The target was a bacterial DUF3343 domain-containing protein.

Target sequence: MESNVLYLFKNTRAVILAQKSIIKLNLKCLIIPVPRTISSECGMCIETKKSNEELIDKTLDELGIYYHKK

Starting nanobody, numbered sequentially along the chain: QVQLVESGGGSVQPGGSLRLSCVVSGYTSGINSIGWFRQVPGKGLEWVSGIGVVSDYTYYADSVKGRFTISQDNAKNTVYLQMNSLKPEDTAMYYCAALVVDYEEDTQYWYWGKGTQVTVSS

This is the structural model for those sequences.
Amino acid sequence: MESNVLYLFKNTRAVILAQKSIIKLNLKCLIIPVPRTISSECGMCIETKKSNEELIDKTLDELGIYYHKK
Amino acid sequence: QVQLVESGGGSVQPGGSLRLSCVVSGYTSGINSIGWFRQVPGKGLEWVSGIGVVSDYTYYADSVKGRFTISQDNAKNTVYLQMNSLKPEDTAMYYCAALVVDYEEDTQYWYWGKGTQVTVSS
């Protein structure tokens, strides 16, 4: 079954840069508010399909963008 | 600059259905996604569902998965939320919201509608 993965970032700039790079890979994702079950603070994260994880990880690592996955 | 107008709210018995509409107008360049927050009295806002306007990627909160369906009709600049199998806990003010991203300034903004009430009760 295909599942989702969340990418969490330290600030808005990182979310936006990450989304831009994911779009350039022709992968689908969505910027969403961080779920309250993960954090009580306001913030944004990126949801995408788990099948995209390997390519996204490689790309973010190459760009020097720090992230956490859930 | 972006205007969002919700419709389709109302009262329904448990197990019923409603379809919310959100008509988007004004300067729509830069809209990343459109979706729905809801506000239950005594609780915070919940991002219920959203759709990427270019990608068609859909998001659903766990509380509504399998019951709600988001869709868009680009020809009508409208986003729909089909709400099936409604429960009393779905009672809330539902707000259409659009996320706009400015890639030059690395900023994001939400534009909000005025909301439409959904009430699920016997």

Nothing here was measured: every structure and every effect on binding came from computational prediction.

Round 1 made p.Tyr59Glu in CDR2. The variant's predicted affinity for the target, compared with that of the parent sequence, was far lower. Tyr59 had rested against target Ile32 and Glu47, and the variant could not be placed reliably. Glutamate probably gave up a useful packing surface while bringing a negative charge close to another.

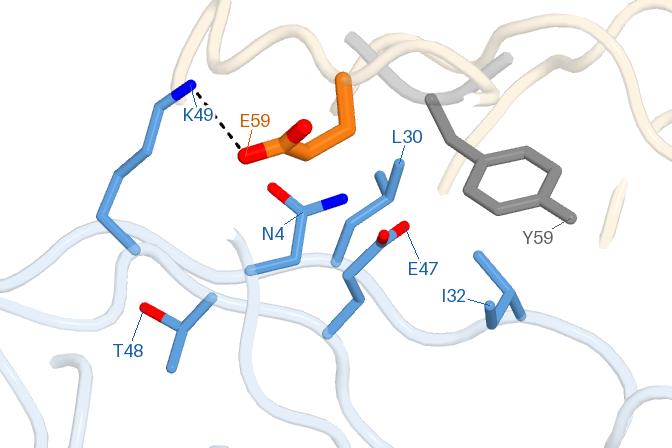
Close-up of p.Tyr59Glu with target Ile32 and Glu47, showing the old side chain in gray, the new one in orange and target residues in blue. Throughout, dashed lines are the polar contacts of just the one model drawn; a bond that most other predictions lack is treated as absent in the text.

Round 2 made p.Tyr57Trp in CDR2. This variant was dropped; it was predicted to bind far worse. Tyr57 had lain against target Lys28 to Leu30 and Glu47 to Lys49, and hydrogen-bonded to target Asn4 and Glu47. Tryptophan gave no dependable binding mode, perhaps because it is bulkier and lacks the hydroxyl.

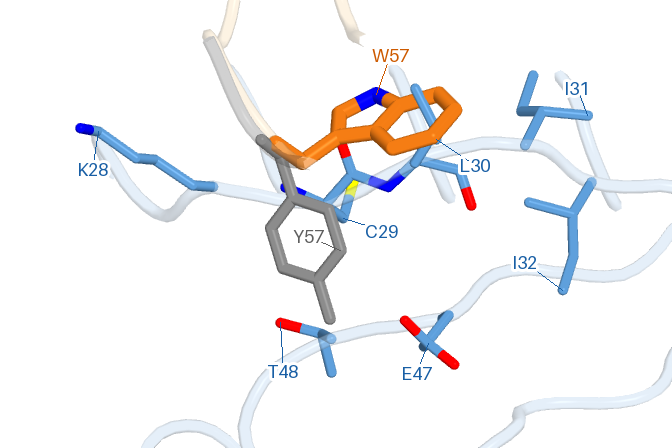
The p.Tyr57Trp variant laid onto the parent's pose, with target Lys28 to Ile32, Glu47 and Thr48.

Round 3 made p.Asp106Phe in CDR3. The predicted outcome for engagement of the target was an improvement. Aspartate had formed a salt bridge with target Arg13; phenylalanine still touched that arginine and also reached target Ile16 and Leu17. Covering this nonpolar helix surface apparently outweighed the charge pair. The variant became the parent sequence.

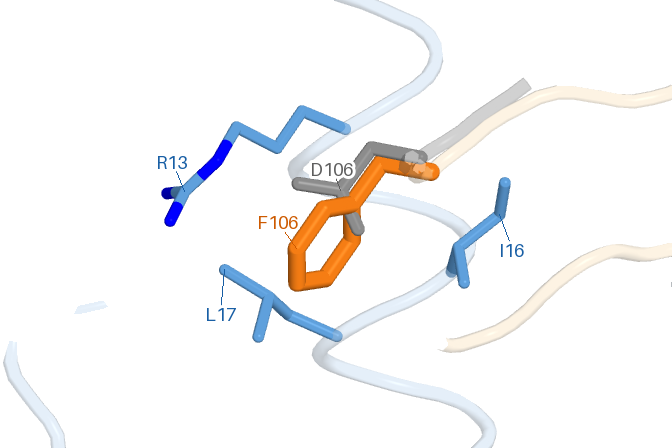
Substitution p.Asp106Phe with target Arg13, Ile16 and Leu17.

Round 4 made p.Gly50Ala in CDR2. Its computed affinity was lower than the parent's. Both residues only grazed target Leu30, but binder Trp110 lost contact with target Pro33. The added methyl group may have nudged neighboring side chains without adding useful packing.

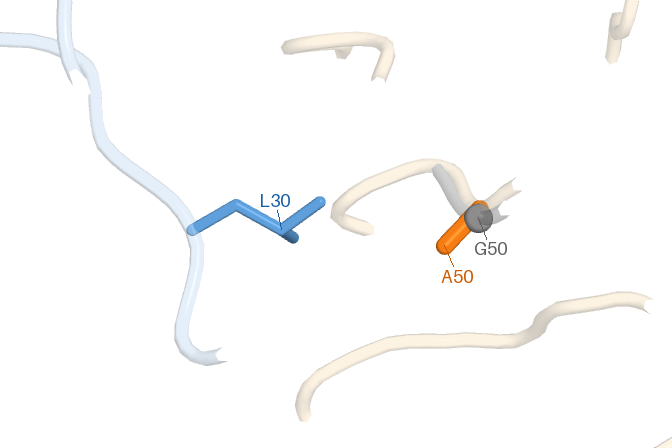
Substitution p.Gly50Ala with target Leu30.

Round 5 made p.Tyr103Arg in CDR3. The variant was discarded; modelled binding was far worse. Like tyrosine, arginine touched target Ile16 and Lys20 and hydrogen-bonded to target Gln19. Binder Tyr57 lost a hydrogen bond to the target Thr48 backbone, but the contacts hardly explained so large a loss. A positive charge beside Lys20 may have contributed.

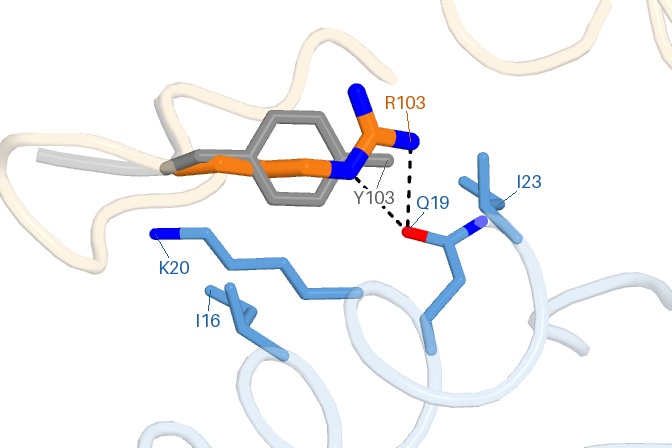
Substitution p.Tyr103Arg with target Ile16, Gln19, Lys20 and Ile23.

Round 6 combined p.Val54Pro and p.Ser55Asp in CDR2 with p.Glu104Asp in CDR3. The computed outcome for target engagement was a loss. Binder positions 54 and 104 had no stable target contact before or after, and Asp55 kept serine's packing and backbone hydrogen bond with target Lys28. Binder Tyr103 even gained contact with target Ile23, so the contacts left the loss unexplained.

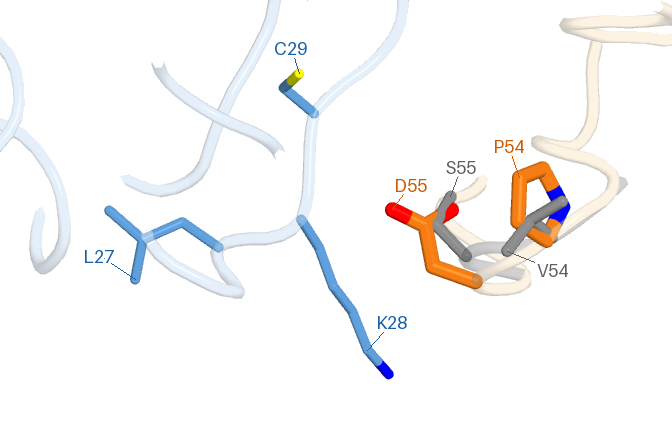
Substitutions p.Ser55Asp and p.Val54Pro with target Leu27, Lys28 and Cys29.

Round 7 made p.Tyr59Met. Against the parent sequence, predicted affinity was far lower. Methionine kept target Glu47 but exchanged target Ile32 for Asn4 and Leu30. Binder Tyr57 gained a hydrogen bond to the target Lys49 backbone while losing those to Asn4 and Glu47, and binder Ser55 lost its bond to target Lys28. The Tyr59 ring seemed to help position the surrounding loop.

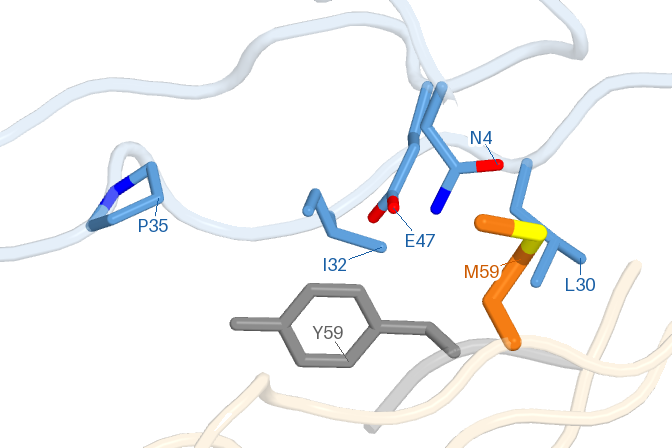
Substitution p.Tyr59Met with target Asn4, Leu30, Ile32 and Glu47.

Round 8 made p.Tyr109Ala in CDR3. The prediction was no real gain, no real loss, and the parent stayed. Neither side chain engaged the target steadily. Binder Tyr57 again lost its hydrogen bond to the target Thr48 backbone, which suggested that this bond mattered little.

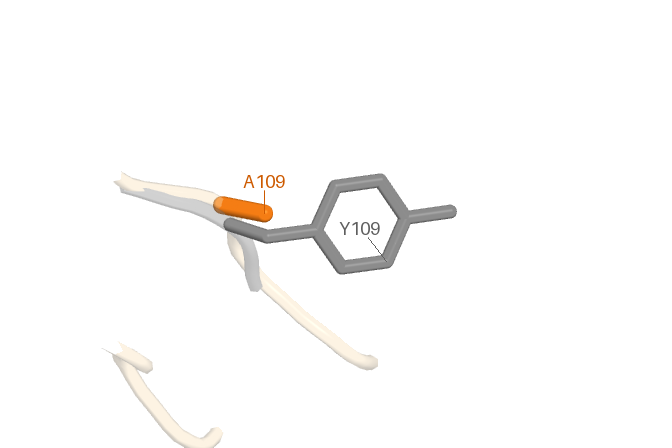
Substitution p.Tyr109Ala, with no target residue near enough to draw.

Round 9 combined p.Ile34Arg in CDR1 with p.Phe106Asp and p.Thr107Gly in CDR3. The predicted outcome for engagement was a large loss, with no reliable placement on the target. Ile34 had made no lasting target contact, and Thr107 had only brushed target Ile16. Removing Phe106 from the target helix probably hurt, though the other two substitutions could have disturbed the nanobody's own structure.

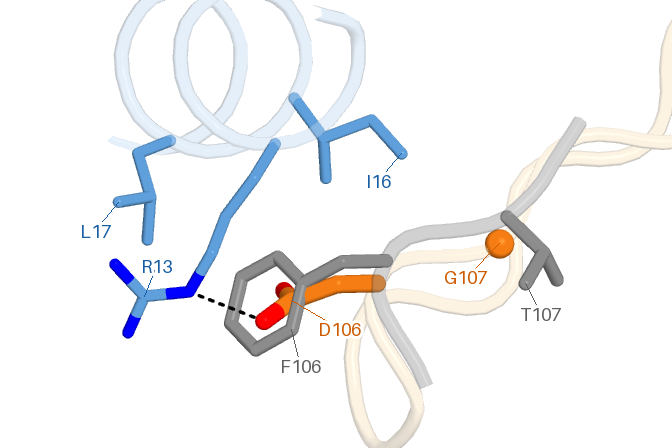
Substitutions p.Phe106Asp and p.Thr107Gly with target Arg13, Ile16 and Leu17.

Round 10 made p.Gly52Ile in CDR2. Modelled affinity fell far below the parent's. Glycine had just reached target Leu30, and with isoleucine the complex became uncertain. There may have been no room for a branched side chain, or the loop may have needed glycine's backbone freedom.

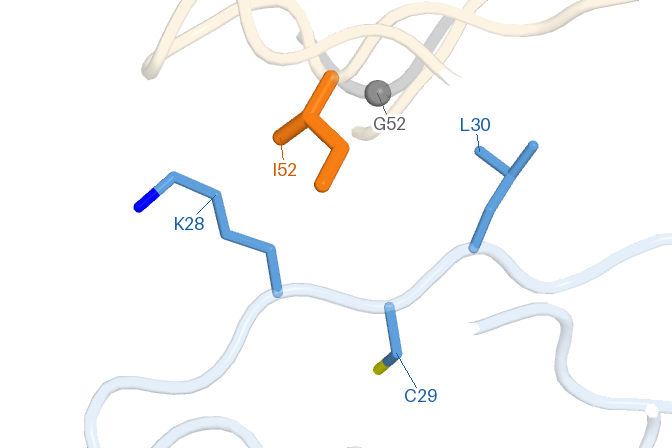
Substitution p.Gly52Ile with target Lys28, Cys29 and Leu30.

Round 11 combined p.Ser33Lys in CDR1 with p.Asp102Asn and p.Phe106Ser in CDR3. The variant was dropped; it was expected to bind far worse and had no well-defined pose. Ser33 had lightly touched target Leu30 and Ile31, as Asp102 had target Ile16. Crowding by lysine and loss of the Phe106 packing were both plausible causes, but could not be separated.

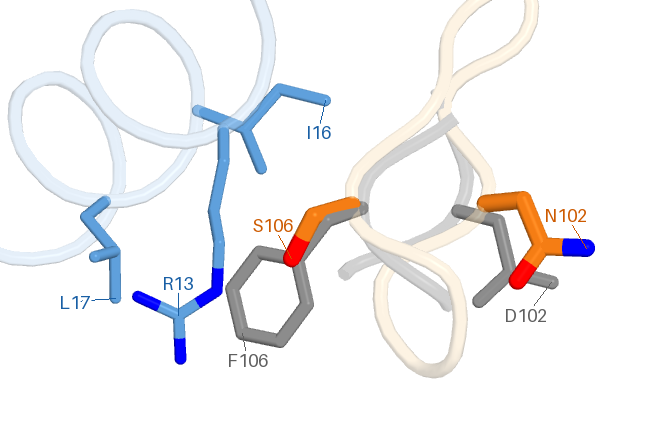
Substitutions p.Phe106Ser and p.Asp102Asn laid onto the parent's pose, with target Arg13, Ile16 and Leu17.

Round 12 combined p.Tyr57Thr in CDR2 with p.Tyr103Asn and p.Trp110Met in CDR3. The modelled outcome for engagement was a large loss, and no trustworthy complex emerged. Tyr57 had covered the target's strands and adjoining loop, Tyr103 its helix, and Trp110 its Pro33 and Met44. Shrinking all three aromatics probably removed too much packing, although each one's share was unknown.

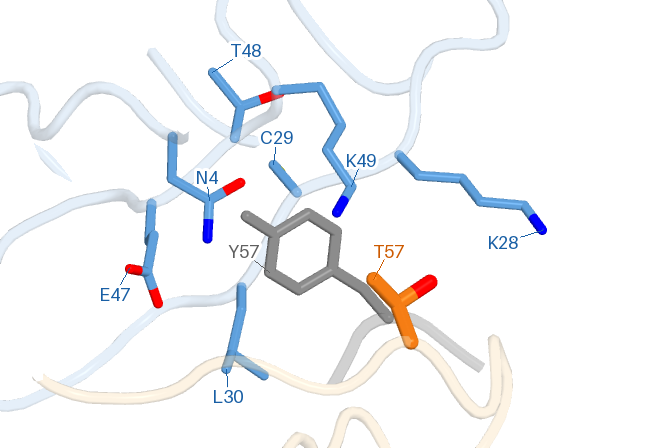
Substitution p.Tyr57Thr with target Asn4, Lys28 to Leu30 and Glu47 to Lys49.

Round 13 combined p.Ser55Asp in CDR2 with p.Gln108Met and p.Tyr109Ala in CDR3. Predicted affinity, compared with that of the parent sequence, was higher, and all three were carried forward. Gln108 had touched only target Thr12, whereas methionine also reached the nonpolar target residues Val15, Ile16, Ile31 and Met44. Asp55 added a hydrogen bond to the target Cys29 backbone, and Ala109 stayed off the interface. Elsewhere, binder Leu99 gained contact with target Met44, while binder Asn32 and Tyr57 lost hydrogen bonds to target Gln19 and Thr48, respectively. Methionine filling the space between helix and strands was a plausible explanation, but that substitution was never tested alone.

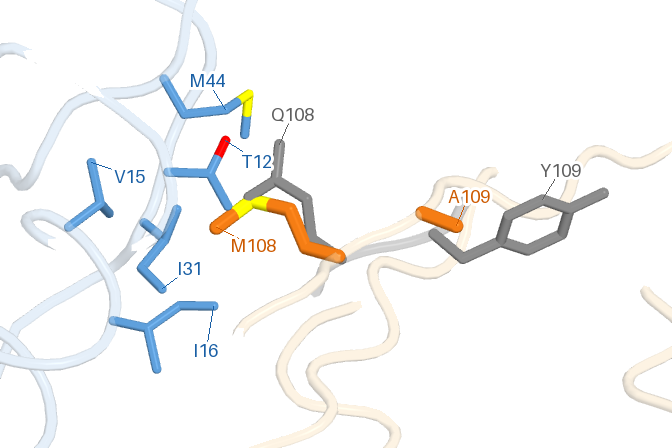
Substitutions p.Gln108Met and p.Tyr109Ala with target Thr12, Val15, Ile16, Ile31 and Met44.

Round 14 combined p.Asp55Asn, p.Tyr57Ala and p.Tyr59Leu in CDR2. The variant was set aside; computed binding was worse. Ala57 retained only target Lys28 and Leu30, with none of tyrosine's hydrogen bonds. Leu59 left target Ile32 and took over much of the vacated surface, while Asn55 traded target Lys28 for Ile23. The rearrangement apparently compensated only partly for the missing rings.

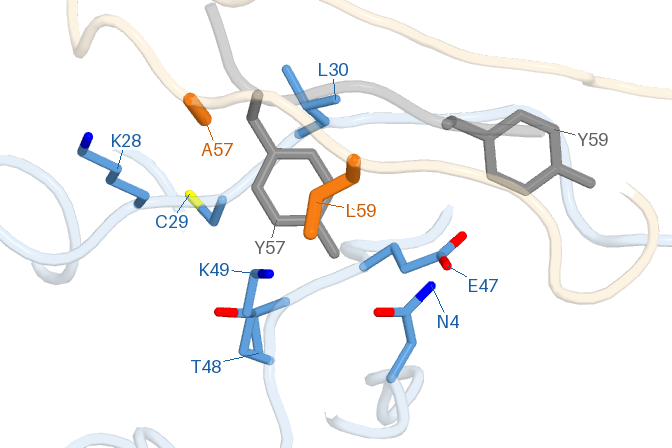
Substitutions p.Tyr57Ala and p.Tyr59Leu with target Asn4, Lys28 to Leu30 and Glu47 to Lys49.

Round 15 made p.Ser33Leu in CDR1. The predicted outcome for engagement was a large loss. Leucine pressed against target Leu30, which serine had only skimmed, and binder Asn32 regained its bond to target Gln19. However, framework Trp47 of the binder lost target Ile32, suggesting that the extra bulk shifted the fit.

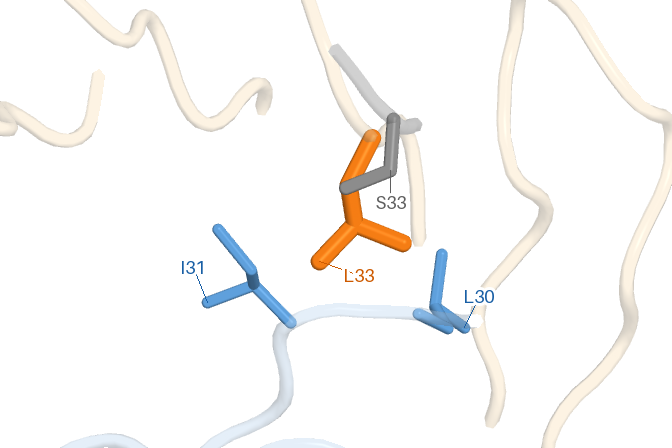
Substitution p.Ser33Leu with target Leu30 and Ile31.

Round 16 made p.Ser33Thr. Its expected affinity was lower than the parent's. Threonine added packing with target Leu30 and a hydrogen bond to the target Ile31 backbone, and binder Tyr57 recovered its bond to target Thr48. These gains did not explain the result, although the leucine variant had also suggested that space here was tight.

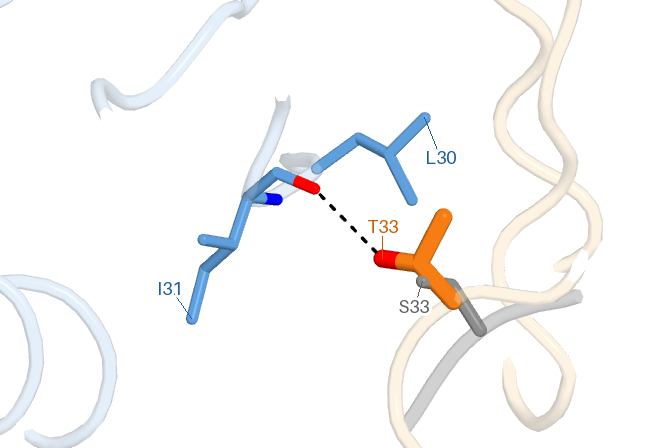
Substitution p.Ser33Thr with target Leu30 and Ile31.

Round 17 made p.Ile51Leu in CDR2. The variant was dropped; it was predicted to bind worse. Both isomers made only marginal contact with target Leu30, so the contacts offered no explanation. Isoleucine's shape may have supported the loop from within.

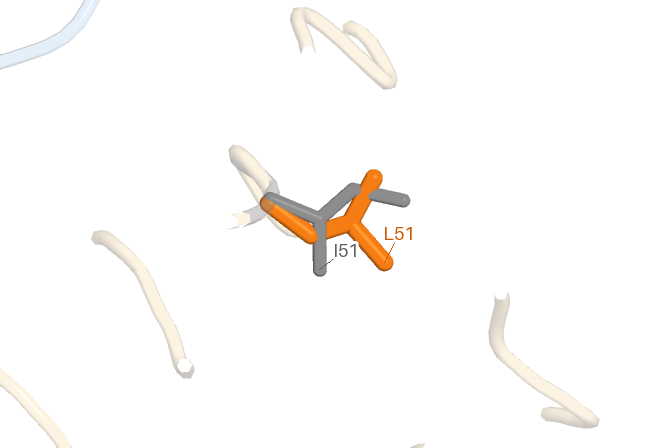
Substitution p.Ile51Leu, with no target residue near enough to draw.

Round 18 made p.Asp55Tyr. The computed outcome for engagement was a loss. Tyrosine lay against target Ile23, giving up aspartate's packing with target Lys28 and its hydrogen bonds to Lys28 and Cys29. Binder Trp47 also lost target Ile32. A short acidic residue seemed better suited to this lysine-bearing target loop.

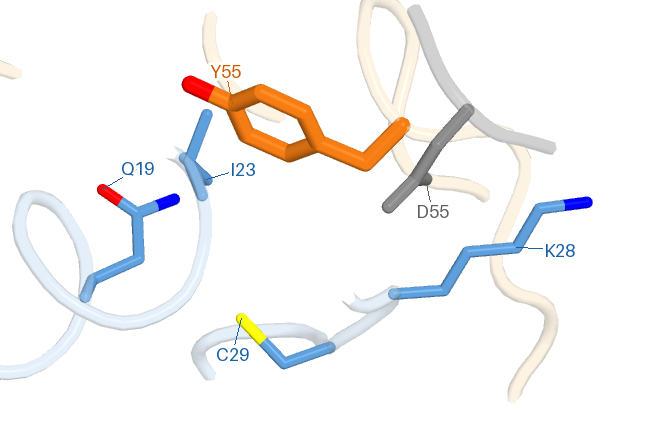
Substitution p.Asp55Tyr with target Gln19, Ile23, Lys28 and Cys29.

Round 19 made p.Phe106Leu. Predicted affinity was higher than the parent's, and the substitution was kept. Leucine touched the same target residues, Arg13, Ile16 and Leu17, while binder Leu99 lost target Met44 and binder Trp110 lost target Pro33. The contacts did not account for the gain; the helix may favor a nonpolar partner and accommodate a smaller one more easily.

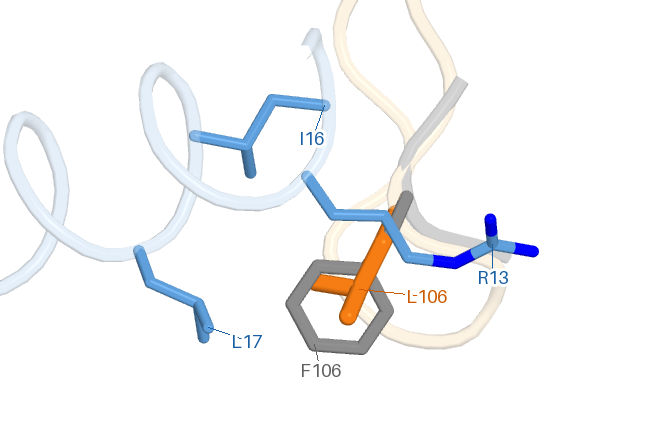
Substitution p.Phe106Leu with target Arg13, Ile16 and Leu17.

The round 19 variant was the best overall, carrying p.Ser55Asp, p.Asp106Leu, p.Gln108Met and p.Tyr109Ala. It was predicted to bind far better than the starting nanobody, and its interface was modelled with confidence.

Final sequence: QVQLVESGGGSVQPGGSLRLSCVVSGYTSGINSIGWFRQVPGKGLEWVSGIGVVDDYTYYADSVKGRFTISQDNAKNTVYLQMNSLKPEDTAMYYCAALVVDYEELTMAWYWGKGTQVTVSS

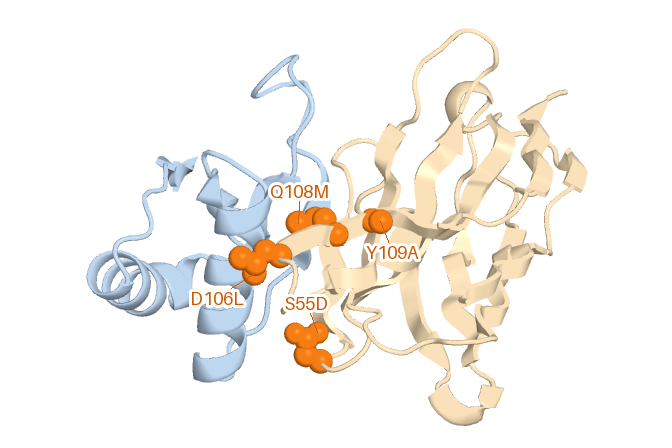
The final complex, with the target in pale blue, the binder in pale orange and side chains that differ from the start as orange spheres.

Taken together, the predictions favored nonpolar CDR3 side chains along the target helix. Binder position 106, facing target Arg13, Ile16 and Leu17, preferred leucine to phenylalanine and phenylalanine to aspartate. Binder Met108, adopted together with Asp55 and Ala109, bridged the helix and strands, and Tyr103 was strongly preferred to arginine beside target Gln19 and Lys20. On the strands and adjoining loop, the predictions favored binder Tyr57 and Tyr59, which combined ring packing with hydrogen bonds, and a short polar residue at 55 beside target Lys28. Binder Phe37, Trp47, Leu99, Val101 and Trp110 completed the nonpolar surface, though none was varied alone.

The predictions disfavored enlarging binder Ser33, Gly50 or Gly52, exchanging Ile51 for leucine, placing a ring at 55 and replacing the interface tyrosines. Several of these positions scarcely met the target yet resisted change, and extra contacts alone did not ensure better predicted binding.